# A three-helix minibinder against a bacterial DUF4398 protein

Our starting design was a minibinder of 63 residues, folded into three helices and set against a largely helical surface of a bacterial DUF4398 domain-containing protein.

The target: MNHYTLLLAITLCGSSLLAKPTDAHLASPETGSSNDTPHAKLVEARRKVNDLPEVQSAQAQAKADRALAVKTAAEYKQARAKASESESIYRKLFEENLTKLDPEAAAIQLQERQAFREKMVKARALKKSTGQKSLNPESVAKVDDDDDDAVDE

The starting binder: MSLVEKIFLKFFEIYDEIDSEEEKKRAFDSFIDVMRFFVKDDDNKTIEFIIYKEEFKEFIKEN

Computed backbone of the complex, before any changes:
Amino acid sequence: MNHYTLLLAITLCGSSLLAKPTDAHLASPETGSSNDTPHAKLVEARRKVNDLPEVQSAQAQAKADRALAVKTAAEYKQARAKASESESIYRKLFEENLTKLDPEAAAIQLQERQAFREKMVKARALKKSTGQKSLNPESVAKVDDDDDDAVDE
Amino acid sequence: MSLVEKIFLKFFEIYDEIDSEEEKKRAFDSFIDVMRFFVKDDDNKTIEFIIYKEEFKEFIKEN
Repeated sequence: MNHYTLLLAITLCGSSLLAKPTDAHLASPETGSSNDTPHAKLVEARRKVNDLPEVQSAQAQAKADRALAVKTAAEYKQARAKASESESIYRKLFEENLTKLDPEAAAIQLQERQAFREKMVKARALKKSTGQKSLNPESVAKVDDDDDDAVDE
Repeated sequence: MSLVEKIFLKFFEIYDEIDSEEEKKRAFDSFIDVMRFFVKDDDNKTIEFIIYKEEFKEFIKEN
């Protein structure tokens, strides 16, 4: 857990997905830049703006609102997972009881499920065929390249 | 064909055009969220929604 966990974290940072440009960016500019560069001038100007009381107040409000949004999103994600679980339980119970109470209605529901699946298969097949025909750029590009009258001169 | 089924088929046409798997997942999650709200007061639409949602998910898993 100790050294292996730390070494694995360093290796994952090498993949440049998460901690990635932000940390490297901060380290790079401050080490490689003098205080006379345009970027250094910009960084100092930003610091001065952030020291203004009105800006500090706005920054604090934005940070608080963002923290609330992150918390709310996490709670919603949990609620979504619970909804999916209870929906599955409800569907299973519904189908079992529909079959017992009215087998003919259950058969109709199964037919509708199968028809829905078939419609998705057809929609995908139609899109592939239409997309290939719409993306007939070889035919169009070939005609335009071969029949350019300006080149015939 | 029910309204819920029609809506799922229209969404599928758009979903299948999305190139990014991350964007597909976000689109699906958002669509399901909207549909839960849309059907919340209609028991028949609710069961239709759940059935078509699970058929959609199963279809996507299989191709």

Nothing here was measured: the structures were predicted, and every judgment about binding was inferred from them.

The binder's helix 1 laid F8, L9 and F12 along the stretch from target F116 to A123. Helix 2 offered D29 and D33 to target R80, and R36 to target E87. Helix 3 ran from target Y90 and F94 past R91, R113 and R117, meeting them with a mix of hydrophobic and acidic side chains.

Each candidate was made from the best design so far, which we will call the reference, and was compared with it. Edits always refer to binder residues.

## Helix 3 and the C-terminus

We began with F59L and N63R, a pair that underperformed the starting design in silico. On helix 3, F59 had covered target M120 and V121, whereas the smaller leucine reached only M120. The terminal N63 had made a backbone hydrogen bond to target R124, which the arginine only grazed. Binder E55 also lost its salt bridge to target R91. Less hydrophobic cover, or a positive charge beside R124, could explain the result.

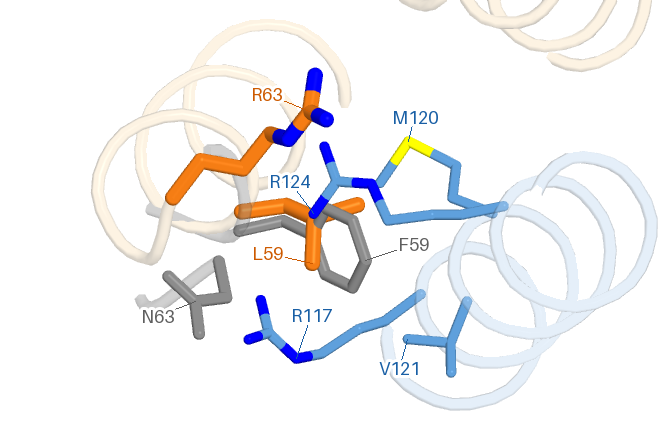
F59L and N63R near target R117, M120, V121 and R124, with old side chains in gray, new ones in orange and target residues in blue. Here and below, any dashes link polar atoms that lie close in one sampled model; some don't hold up in repeat predictions, and the text doesn't count them.

Next came E23L with I50L, and this candidate was more likely to bind, by the model. Position 23, on helix 2, had no lasting contact with the target in either form. On helix 3, L50 lay against target E87, Y90 and R91, just as isoleucine had, and the E55 bridge to target R91 disappeared here too. The contacts did not explain the gain, though leucine generally suits a helix better than isoleucine. Both edits entered the reference.

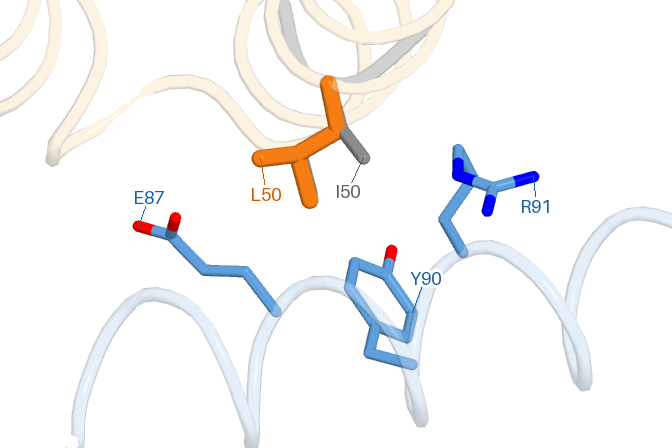
I50L beside target E87, Y90 and R91, with the old binder laid onto the new pose.

F38Y and N63V together were predicted to be tolerated, leaving the reference as it was. Neither ring at position 38, on helix 2, engaged the target steadily. Valine gave up the terminal hydrogen bond to target R124, while binder F56 picked up target F116. That hydrogen bond therefore looked dispensable.

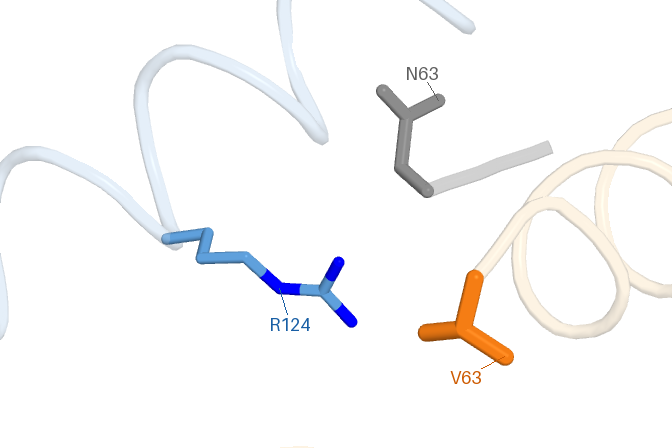
N63V and target R124.

With F12Q and I47M, the candidate came out about level by the score. On helix 1, glutamine lost the phenylalanine's contact with target A123, but stayed against M120 and hydrogen-bonded to its backbone. On helix 3, methionine kept target Y90 and F94 and added R91. The pose shifted, and binder L9 reached target M120. Gains may have offset losses, and neither edit was kept.

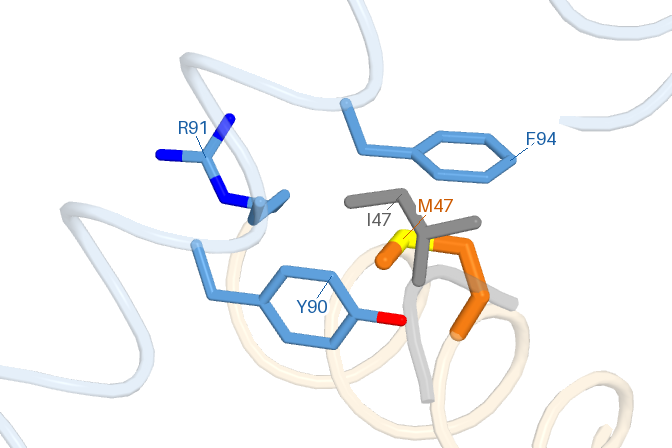
I47M among target Y90, R91 and F94.

The pair F49R and I51E, both on helix 3, was predicted to be severely damaging. F49 had only brushed target E87, but I51 had nestled among target R91, Q109 and R113. The model could not place this candidate reliably, so there were no new contacts to read. Arginines have long, partly hydrocarbon side chains, and isoleucine may have suited them better than an acid did, although F49R could also have been responsible.

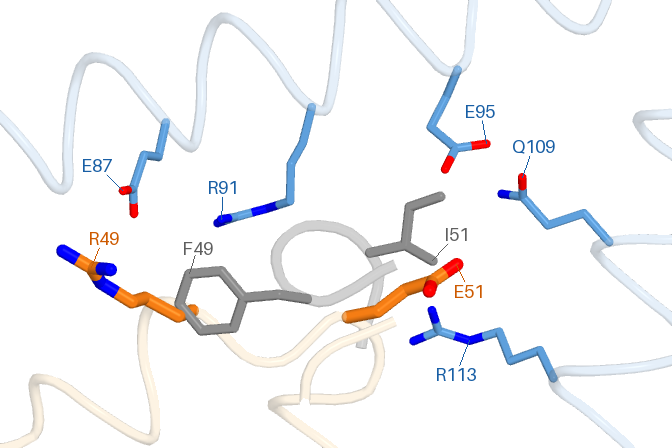
I51E and F49R with target E87, R91, E95, Q109 and R113.

Further along that helix, E54R and E58Y left the binder far less likely to bind, by the model. E54 had rested on target R91, and E58 had sat at the fringe of target R113 and R117. Again no trustworthy pose emerged. Removing two acids and adding a base opposite these arginines plausibly replaced attraction with repulsion.

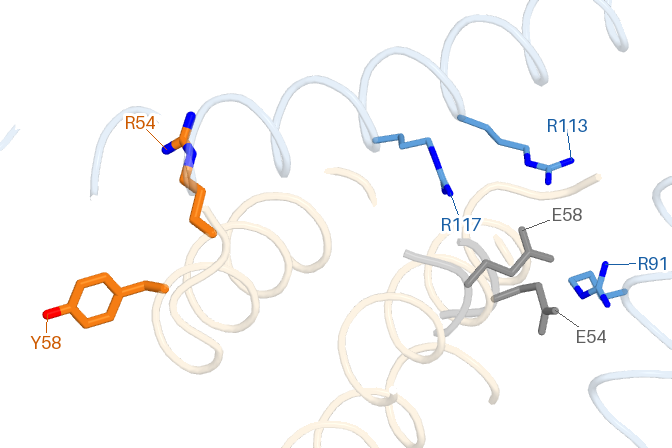
E54R and E58Y near target R91, R113 and R117, with the variant laid onto the earlier design's pose.

## Helices 1 and 2, and the patch around target R91

On helix 1, I14V and D16E made little difference in silico. Valine lost the contact that I14 had with target L8. The longer acid at position 16 preserved the salt bridge to target R124 and added a backbone hydrogen bond to target K127. Either acid seemed able to serve there, and the reference stood.

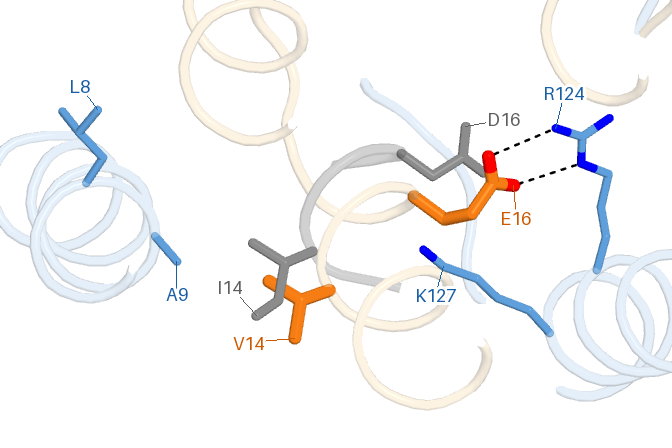
D16E and I14V with target L8, A9, R124 and K127.

Then came I14M and D29W, which were predicted to be tolerated but were not adopted. Methionine, like valine, let go of target L8. On helix 2, tryptophan forfeited the aspartate's salt bridge to target R80 but still lay against that residue, in a shifted pose. An aromatic ring can pair well with arginine, which may have compensated.

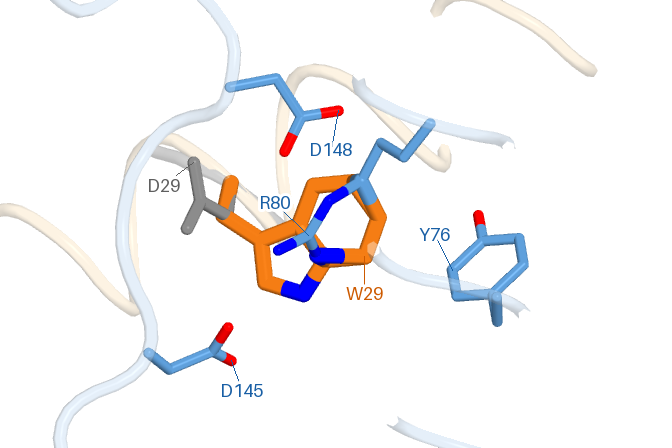
D29W with target Y76, R80, D145 and D148, the old binder laid onto the new pose.

Back on helix 3, I51D with E54D was inferior by the score. D51 formed salt bridges to target R91 and R113 and a hydrogen bond to Q109, but lost the isoleucine's packing against R91. D54 stayed against R91 and bridged to it as well. The pose moved, bringing binder E55 against target R117 and F56 against target F116.

So we had new salt bridges and a poorer prediction. Charged groups pay a price for leaving water, and aspartate is a poor helix former. Both candidates with an acid at position 51 had fallen behind, suggesting a hydrophobic preference, though each carried a second edit.

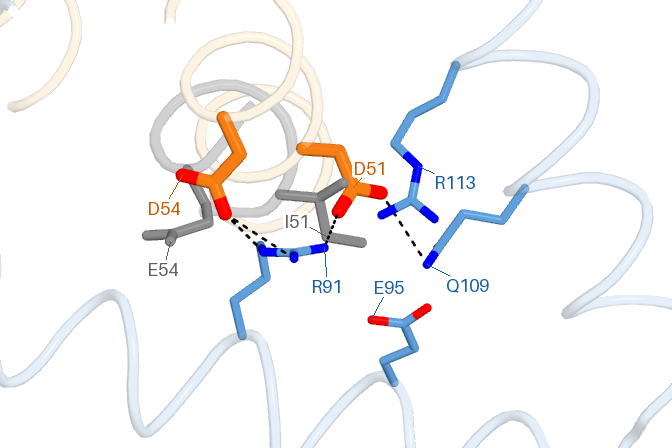
I51D and E54D facing target R91, E95, Q109 and R113.

R26Q and F37W, on helix 2, neither outperformed nor underperformed the reference. Neither original residue had held on to the target. The tryptophan did not either, and the glutamine merely skimmed target C13. These positions seemed peripheral, and both stayed as they were.

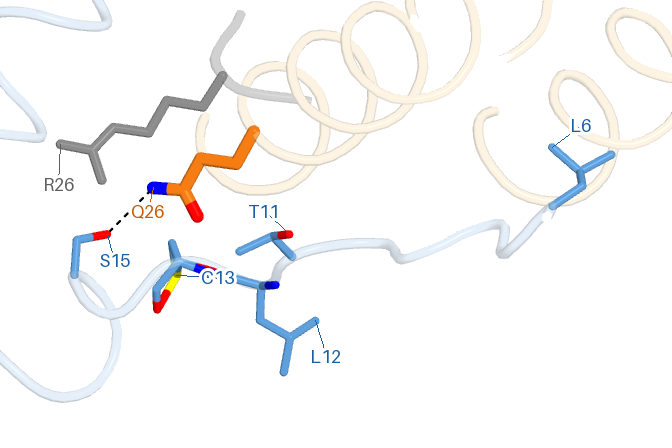
R26Q near target L6, T11, L12, C13 and S15.

The candidate carrying D29N and I47Y was about as likely to bind as the reference, by the model, and did not replace it. Asparagine lost the salt bridge to target R80 and hardly reached it, another sign that this charge was optional. Tyrosine left target Y90, kept F94, and gained R91 and Q109, hydrogen-bonding to the latter. As the pose shifted, binder I51 came away from target R91, so contacts were largely exchanged.

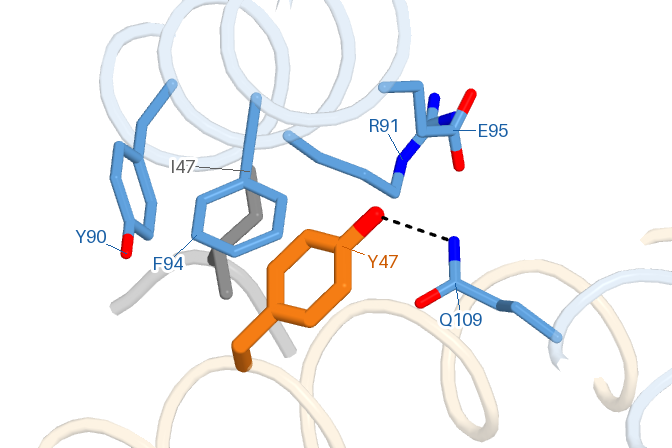
I47Y among target Y90, R91, F94, E95 and Q109.

## The N-terminus and the charged contacts of helices 2 and 3

M1E and E54Q were predicted to be advantageous. At the binder's N-terminus, methionine had scarcely met target K119, whereas glutamate formed a salt bridge with it. On helix 3, glutamine rested on target R91 as glutamate had, so that contact needed no negative charge. Binder K10 and I14 also gained contacts with target L8 and L12, respectively. The new bridge was a plausible contributor, but the edits were never separated. Both were carried into the new reference.

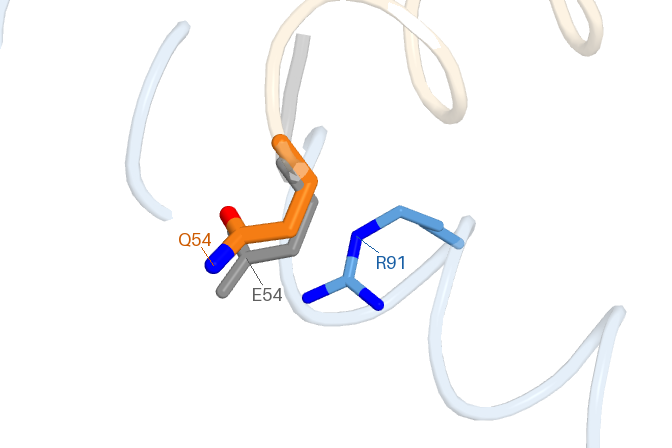
E54Q against target R91.

For F38M with E62Q, the score showed no real change, and the reference was retained. F38 on helix 2 now lay against target L7, and methionine did the same. Near the end of helix 3, glutamine gave up the salt bridge from E62 to target R117. That bridge seemed expendable, perhaps because binder E55 also served R117.

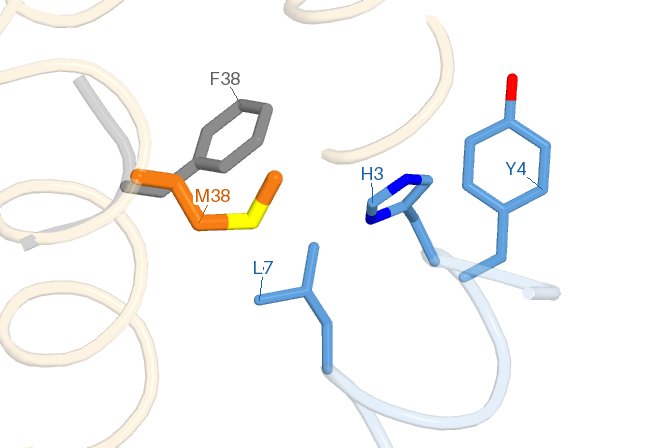
F38M beside target H3, Y4 and L7.

D33S combined with I47L underperformed in silico. On helix 2, D33 had hydrogen-bonded to target Y76, bridged to R80 and rested against both. The short, neutral serine kept none of this, the pose shifted, and binder D29 lost its own bridge to R80. Leucine at position 47 still covered target Y90 and F94. The contacts thus pointed toward D33S as the likelier cause, without isolating it.

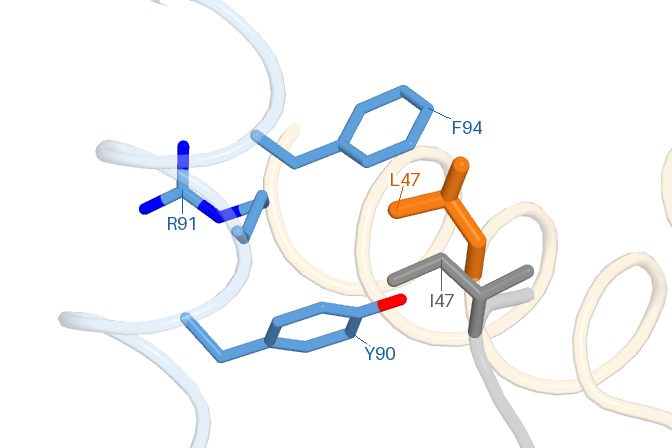
I47L against target Y90, R91 and F94.

I7F and E58A were predicted to be tolerated, and the reference stayed. On helix 1, phenylalanine lost the isoleucine's contact with target Y4. On helix 3, alanine dropped a marginal contact with target R117, and elsewhere binder D33 stopped packing against target Y76. Since the acid at position 58 could apparently go, its loss alone was an unlikely explanation for the earlier result with E54R and E58Y.

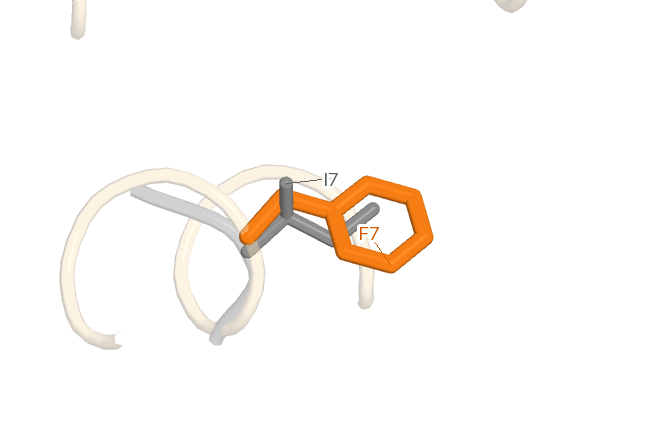
I7F, with the old binder laid onto the new pose and no target residue close enough to be drawn.

With Q54F and E55M on helix 3, the candidate was far inferior by the score. Q54 had leaned on target R91, while E55 had bridged to target R113 and R117 and lain against F116. The model found no dependable pose. Methionine could not replace those bridges, and a bulky ring may have fitted poorly beside R91, so either edit could have contributed.

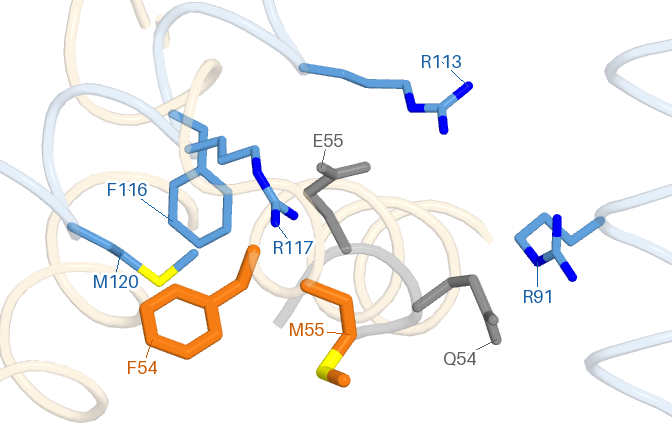
E55M and Q54F near target R91, R113, F116, R117 and M120, with the variant laid onto the earlier design's pose.

## The interface as a whole

The best design overall carried M1E, E23L, I50L and E54Q. It far outperformed the starting design in silico, and its interface was predicted with confidence.

Its sequence: ESLVEKIFLKFFEIYDEIDSEELKKRAFDSFIDVMRFFVKDDDNKTIEFLIYKQEFKEFIKEN

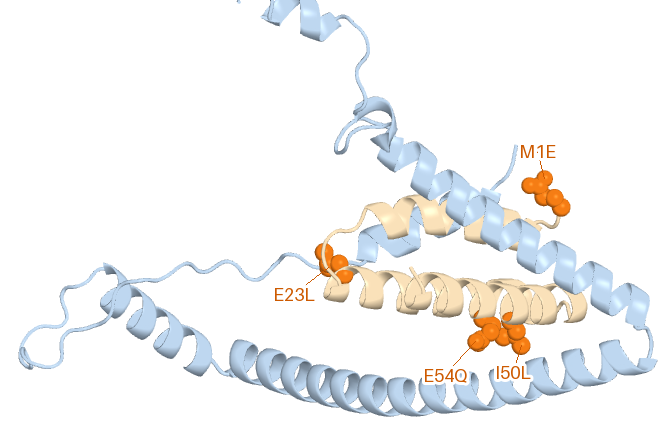
The whole final complex, with the target in pale blue, the binder in pale orange and the side chains that differ from the start as orange spheres.

So what did this target want? With every edit tested in a pair, the preferences remained inferences. The predictions favored hydrophobic cover along helix 3: L50 against target E87, Y90 and R91, I51 among target R91, Q109 and R113, and F59 over target M120 and V121. Position 47, by target F94, accepted methionine or tyrosine as well as isoleucine. On helix 1, F8 and L9 covered target F116 throughout without being edited.

Around that surface, the predictions favored acids in particular places: D33 at target Y76 and R80, E55 at target R113 and R117, and probably E1 at target K119. Position 16 took either acid opposite target R124, and neutral, polar glutamine suited position 54. The charges at positions 29, 58 and 62 appeared optional.

The predictions argued against an acid at position 51, arginine or phenylalanine at 54, a smaller side chain at 59, and removing the acids at 33 or 55. Even on this arginine-rich surface, they favored keeping the hydrophobic packing over trading it for extra salt bridges.